# A nanobody and its interface with a DUF2188 protein

The starting design is a 118-residue nanobody with no reliably predicted position on its target, a bacterial DUF2188 domain-containing protein. All structures and binding effects here come from computation, not experiment.

Target sequence: MSKKDVHVVPHPEGWVVKREGADRASSVHDRKADALDAGRDLARKDEVELVIHGQDGKIHDSDSYGNDPHPPGDEKH

Starting nanobody: QVQLVESGGGLVQPGGSLRLSCVDSRSIVSISLMNWYRQAPGKERELVAALSDTGKTRYADSVKGRFTISRDNAKNTVYLQMRDLKPEDTAVYYCNLLDWNTIKPAPWGQGTQVTVSS

Predicted structure:
């Protein structure tokens, strides 16, 4: 049924890319941009959400790479 | 139901010390990332200190050298030791403990008020 979403999380060693339910991080990066790139790749491959945690402890962004990659006429929201 | 309870705050003079405690109604054995945040009136919440289950730490530049995060697994408690407190440290302090397996934010507790004033 559901795949495990991919999270990008601030961490003492930098930025962690981790899937829900996994025992270990998929990767750890010094730069947020690198973690975002890796997280996007995983989320797109597995067709799941990319959940981005802020350093304020809030979810700042969530992107879906599910079954609707580019609907015509889509507007920014 | 998950509950986080922060305590140890109070009114202190500049240069004083406080130790904050964070107790989780669950066991913290599975917790992989422990964070302290603070929020001053009119400001956004900011990370103050982080501790991983492997013992790595990170601090905001504004508190580095003055604050120490730690935990005691036997007491199921995460601490924030604050020394050399300054008026700009005045804020409500929150802990948030992240379960690595689910990796979802826990509900925020009520926090504990720290007020530093002469």
């Amino acid at each position: 049924m559901s795949k495990k979403d991919v999270h990008v999380v601030p961490h003492p060693e930098g930025w962690v890319v981790k899937r829900e339910g996994a025992d270990r991080a998929s990767s750890v990066h010094d730069r947020k941009a690198d973690a975002l790139d890796a997280g996007r790749d995983l989320a797109r491959k597995d067709e799941v959400e990319l959940v981005i945690h802020g350093q304020d402890g809030k979810i700042h962004d969530s992107d879906s790479y599910g079954n609707d990659p580019h609907p015509p006429g889509d507007e920014k929201h | 139901q998950v509950q986080l309870v922060e305590s140890g705050g109070g009114l202190v003079q500049p240069g004083g010390s406080l130790r904050l405690s964070c107790v989780d109604s669950r066991s913290i054995v599975s917790i992989s990332l422990m964070n302290w945040y603070r929020q001053a009136p009119g400001k956004e919440r900011e990370l103050v200190a982080a501790l991983s289950d492997t013992g790595k730490t990170r601090y905001a530049d504004s508190v580095k050298g003055r604050f120490t995060i730690s935990r005691d697994n036997a007491k199921n408690t995460v601490y924030l030791q604050m020394r050399d407190l300054k008026p700009e440290d005045t804020a409500v302090y929150y802990c948030n403990l992240l379960d690595w397996n689910t990796i979802k934010p826990a509900p925020w507790g009520q926090g504990t008020q720290v007020t530093v004033s002469s």

Residues are numbered sequentially along each chain, not by an antibody scheme. Mutations are always in the binder, and each variant is built on and compared with the current lead, initially the starting design.

## The binding loops

Does L33T, which replaces a CDR1 leucine with a smaller, polar threonine, make a weaker binder? Yes, it is predicted to be weaker and is dropped. Neither design settles into a dependable position, so contacts cannot explain the difference.

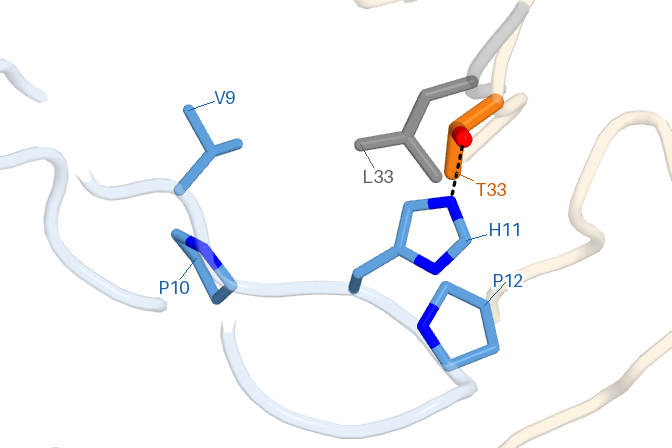
L33T near target Val9, Pro10, His11 and Pro12, with the old side chain gray, the new one orange and target residues blue. Here and below, any dashes link polar atoms that lie close in one sampled model; the text follows the consensus of the predictions, so the two can differ.

Is K104R, an exchange of positive side chains in CDR3, a gain, a loss or a wash? It is a predicted wash, so Lys104 stays. The charge is conserved, and the binder's placement remains uncertain.

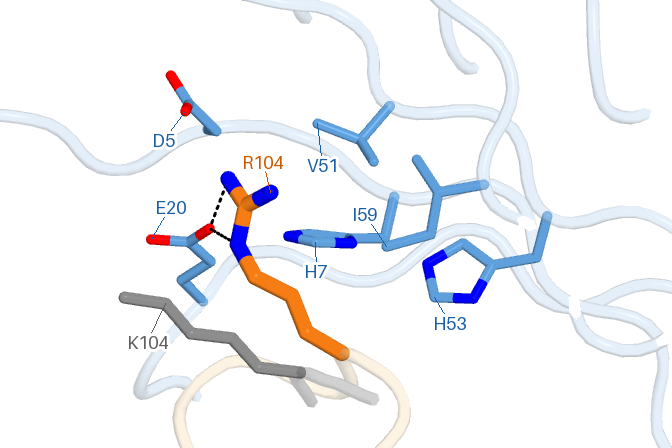
K104R with target residues including His7, Glu20, His53 and Ile59.

Do L51I in CDR2 and T102V in CDR3 leave binding better or worse than the current lead's? Worse, by prediction, and both are discarded. One moves a side-chain branch and the other replaces a hydroxyl with a methyl, but their effects cannot be separated.

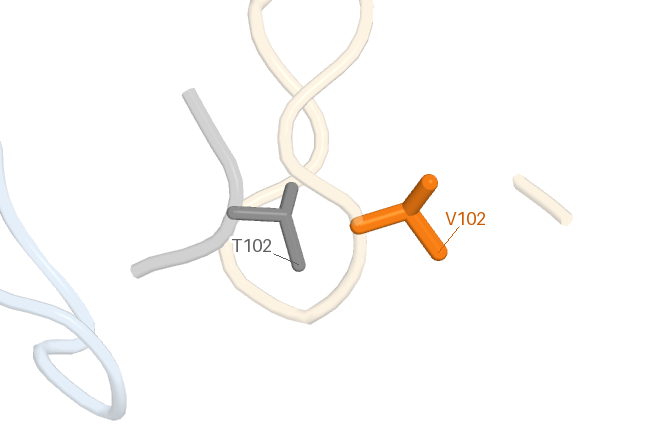
T102V, with the old binder laid onto the new pose and no target residue close enough to draw.

Would I regret ordering S52G with R58L, which remove a hydroxyl and a positive charge from CDR2? Probably, since computed binding gets worse, and the pair is set aside. Glycine may make the loop floppier, though there is no trustworthy complex to check this against.

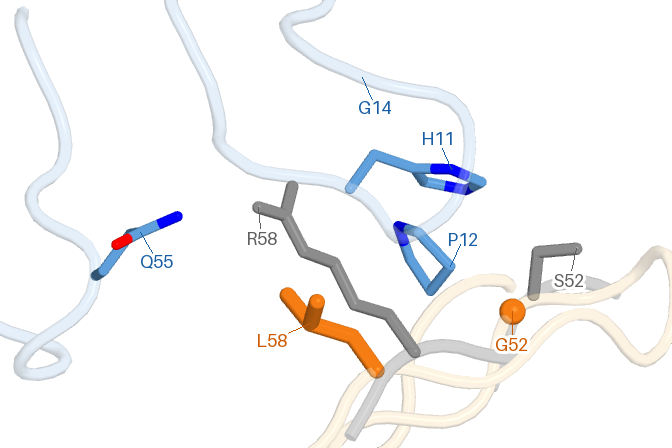
S52G and R58L with target His11, Pro12, Gly14 and Gln55.

Would L33G in CDR1 and I103R in CDR3, each replacing a hydrophobic side chain, loosen the binder's hold? Yes, the modelled hold loosens, and neither is kept. Both variants that replace Leu33 fare worse, hinting that its bulk is useful, although Arg103 could be responsible here.

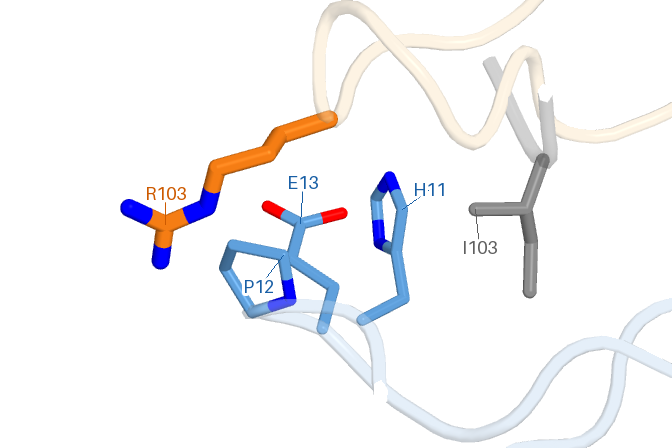
I103R near target His11, Pro12 and Glu13, with the old binder laid onto the new pose.

If we make R58Y in CDR2 and W100Y in CDR3, do we lose affinity? Yes, predicted affinity falls, so the starting design remains the current lead. The tyrosines give up a charge and a larger ring, but with placement unresolved, no particular contact can be blamed.

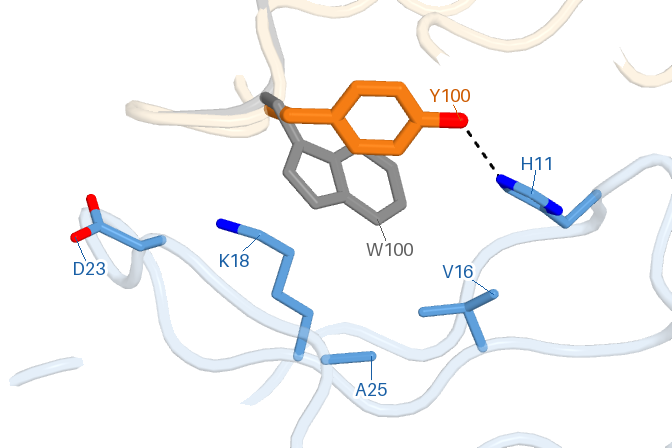
W100Y with target His11, Val16, Lys18, Asp23 and Ala25.

Is the binder weaker with N101L and I103T, which make one CDR3 position greasier and another more polar? Not weaker, just equivalent in the prediction, and neither is adopted. The binder still lacks a clear seat, and the two effects could be small or could cancel.

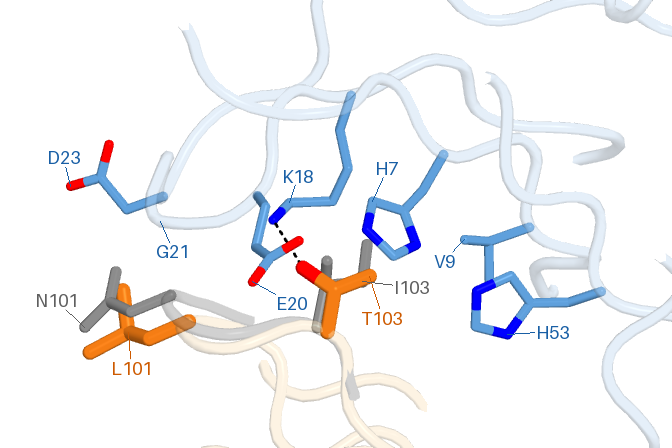
N101L and I103T with target residues including His7, Lys18, Glu20 and Gly21.

What about M34K, which puts a charged lysine in place of a CDR1 methionine: gain, loss or wash? A large predicted gain, and this variant becomes the current lead. The binder now takes a definite position, with CDR2 at target Pro12 and CDR3 against target His7, Lys18 and Gly21.

Lys34 itself makes no consistent contact with the target. This position usually points into a nanobody's core, so the mutation may act by reshaping the loops, but the contacts do not establish why it helps.

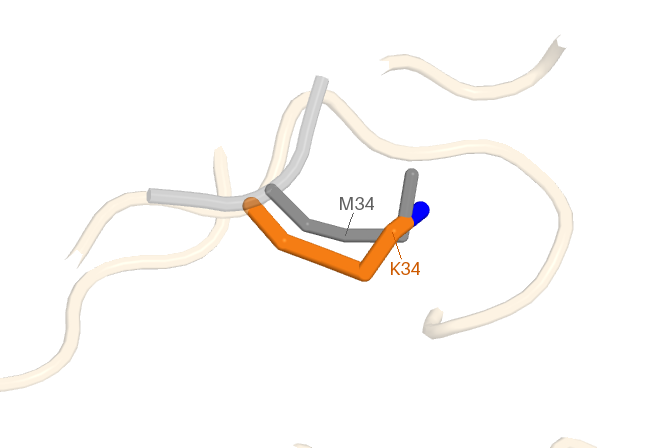
M34K, with no target residue close enough to draw.

## CDR2 and CDR3 side chains

In CDR3, Asn101 rests against target Gly21 and shares a backbone hydrogen bond with it, while Ala106 has no regular partner. Is binding better or worse with N101S and A106T? It is predicted to be worse, and both are dropped. Ser101 keeps the hydrogen bond but loses the packing. That loss may matter, or Thr106, also out of contact, may disturb the loop.

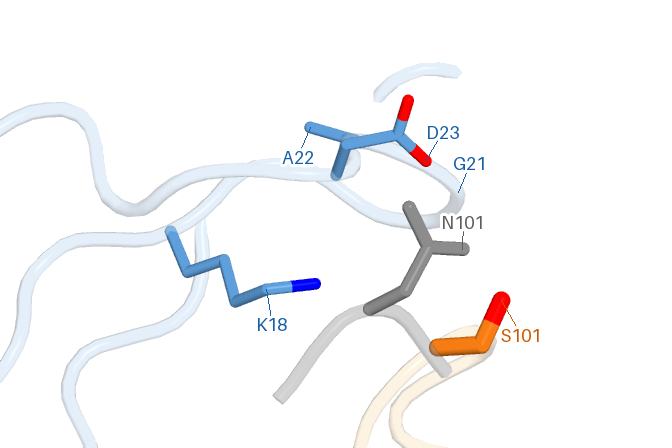
N101S with target Lys18, Gly21, Ala22 and Asp23.

Is L51F, enlarging a CDR2 leucine that only grazes target Pro12, something I would regret ordering? Probably, as modelled binding worsens, so Leu51 stays. Phe51 makes the same marginal contact, suggesting that the ring adds bulk the binder must accommodate without adding useful interface.

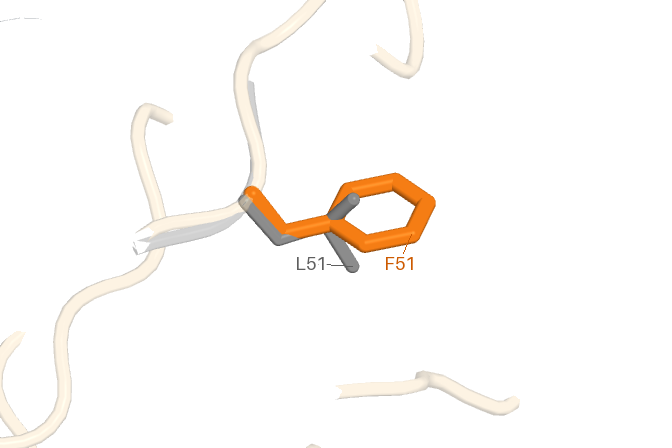
L51F, with no target residue near enough to show.

Would T57S, trimming a methyl from a CDR2 threonine that brushes target Pro12, loosen the hold? No, the expected hold is about the same, and the current lead stands. Ser57 touches that proline just as lightly, so the methyl appears to contribute little.

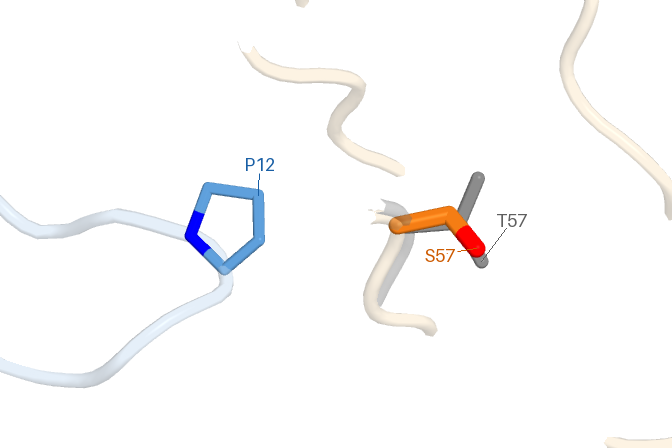
T57S beside target Pro12.

Lys104 in CDR3 has no lasting target contact. If we make K104R now that Lys34 is present, do we lose affinity? No, predicted affinity is kept, though the mutation is not carried forward. Arg104 just reaches target Glu20, apparently too lightly for their opposite charges to pay off.

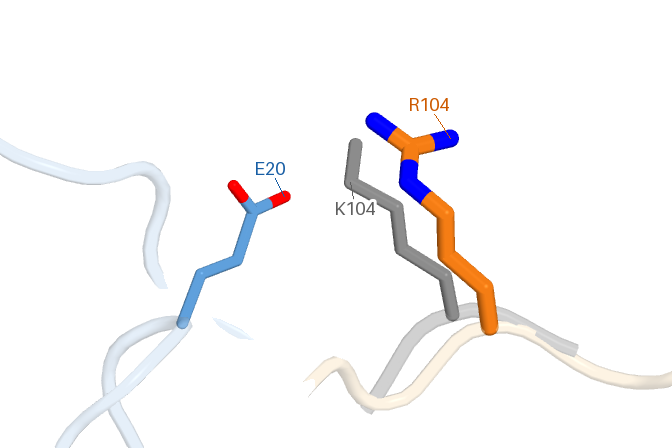
K104R beside target Glu20.

## Contacts along the target's strands and turns

Binder Asn101 lies against target Gly21, hydrogen-bonded through the backbone, and binder Thr102 skims target Glu20 and Gly21. Do N101D and T102P make a weaker binder? Yes, far weaker by prediction, and the pair is rejected. The binder no longer has a reliable placement. Proline may bend CDR3 away from its hydrogen bond, and aspartate may be repelled by target Glu20, but neither is tested alone.

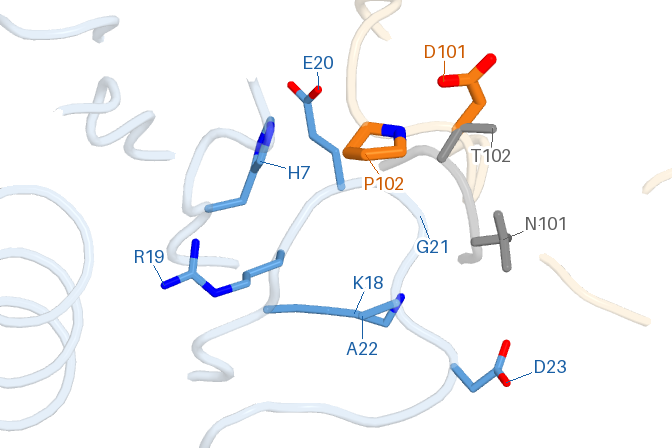
N101D and T102P laid onto the earlier design's pose, with target residues including Lys18, Glu20, Gly21 and Asp23.

Arg58 in CDR2 presses against target Pro12 and hydrogen-bonds to its backbone, while Leu98 in CDR3 leans on target His53. Are R58S and L98A together a gain, a loss or a wash? A large computed loss, so both original residues stay. The complex again becomes uncertain, plausibly because shortening these side chains removes support at two separate patches.

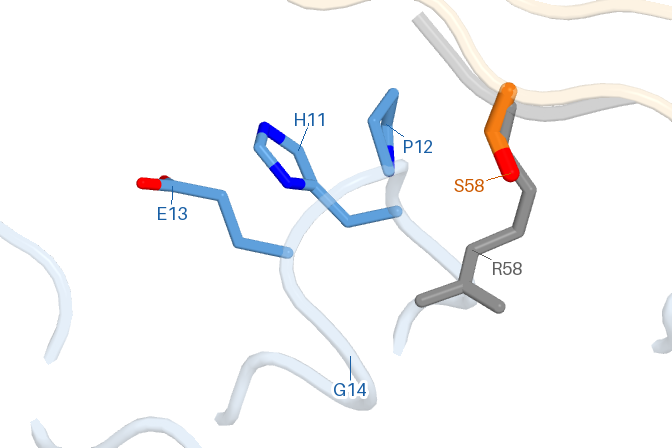
R58S laid onto the earlier design's pose, with target His11, Pro12, Glu13 and Gly14.

In CDR3, Asn101 meets target Gly21, and Ile103 sits against target His7 and Lys18. Do N101R and I103L leave binding better or worse? Better, as modelled, and both join Lys34 in the current lead. Arg101 keeps the backbone hydrogen bond without the packing on Gly21, so that packing seems dispensable. Leu103 keeps the same partners, and binder Lys56 gains contact with target Pro12.

Arginine may suit the acidic neighborhood of target Glu20, or leucine may fit more comfortably, but neither can take sole credit. Binder Glu44 also leaves the like-charged target Asp56, which explains little, since this happens in some worse variants too.

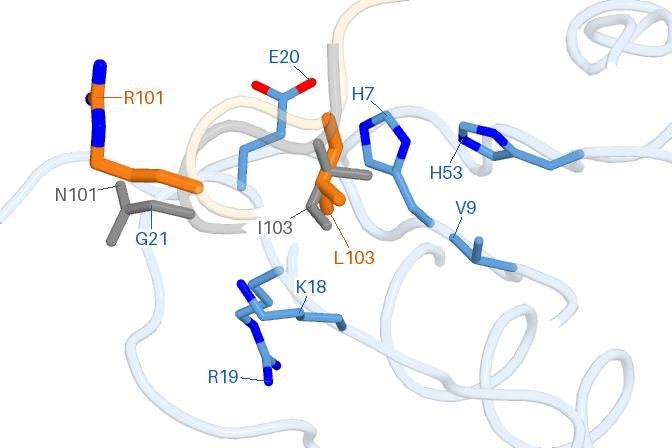
N101R and I103L with target residues including His7, Lys18, Glu20 and Gly21.

Ser52 in CDR2 nestles against target His11 and Pro12, and Leu103 in CDR3 against target His7 and Lys18. Would I regret ordering S52A with L103I? Probably, because predicted binding is far worse, and neither is kept. Ala52 retains Pro12 but loses His11, while Ile103 has the same partners as leucine. This points toward the missing serine hydroxyl, although isoleucine's different shape may also contribute.

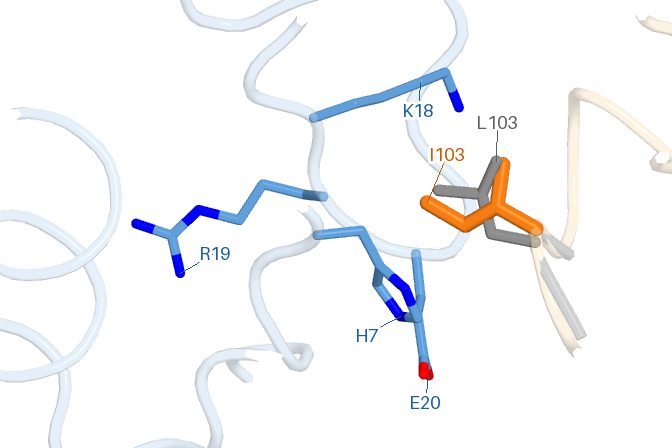
L103I with target His7, Lys18, Arg19 and Glu20.

## The whole interface

The best design carries M34K, N101R and I103L. It is predicted to bind far better than the starting design, with moderate confidence in the modelled interface.

Final nanobody: QVQLVESGGGLVQPGGSLRLSCVDSRSIVSISLKNWYRQAPGKERELVAALSDTGKTRYADSVKGRFTISRDNAKNTVYLQMRDLKPEDTAVYYCNLLDWRTLKPAPWGQGTQVTVSS

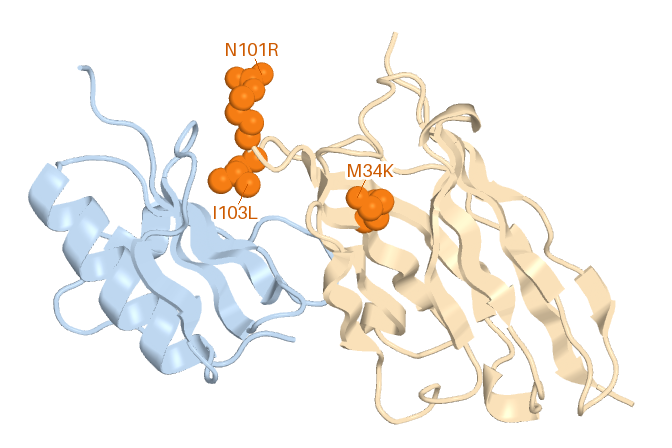
The final complex, with the target pale blue, the binder pale orange and side chains that differ from the start as orange spheres.

What does this target want from a binder? The predictions favor a close fit around target His11 and Pro12: hydrophobic Leu33, small, polar Ser52, and Arg58, long enough to hydrogen-bond to the target backbone. Binder Ala50 and Lys56 complete this patch.

Across the target's strands, they favor hydrophobic CDR3 side chains. Trp100 covers target Val9, His11, Val16 and Lys18, while Leu103 meets target His7 and Lys18, Leu98 target His53, and Pro105 target Ile59. Backbone hydrogen bonds link Trp100 to target Lys18 and Arg101 to target Gly21, and the framework aromatics Tyr37 and Trp108 rest against target Gly57.

The predictions also favor Lys34, despite its lack of consistent contact, and Arg101 paired with Leu103. Conservative swaps at binder positions 57 and 104 make little computed difference. The changes they disfavor include phenylalanine at 51 and, most strongly, three pairings: Asp101 with Pro102, shortened side chains at 58 and 98, and Ala52 with Ile103.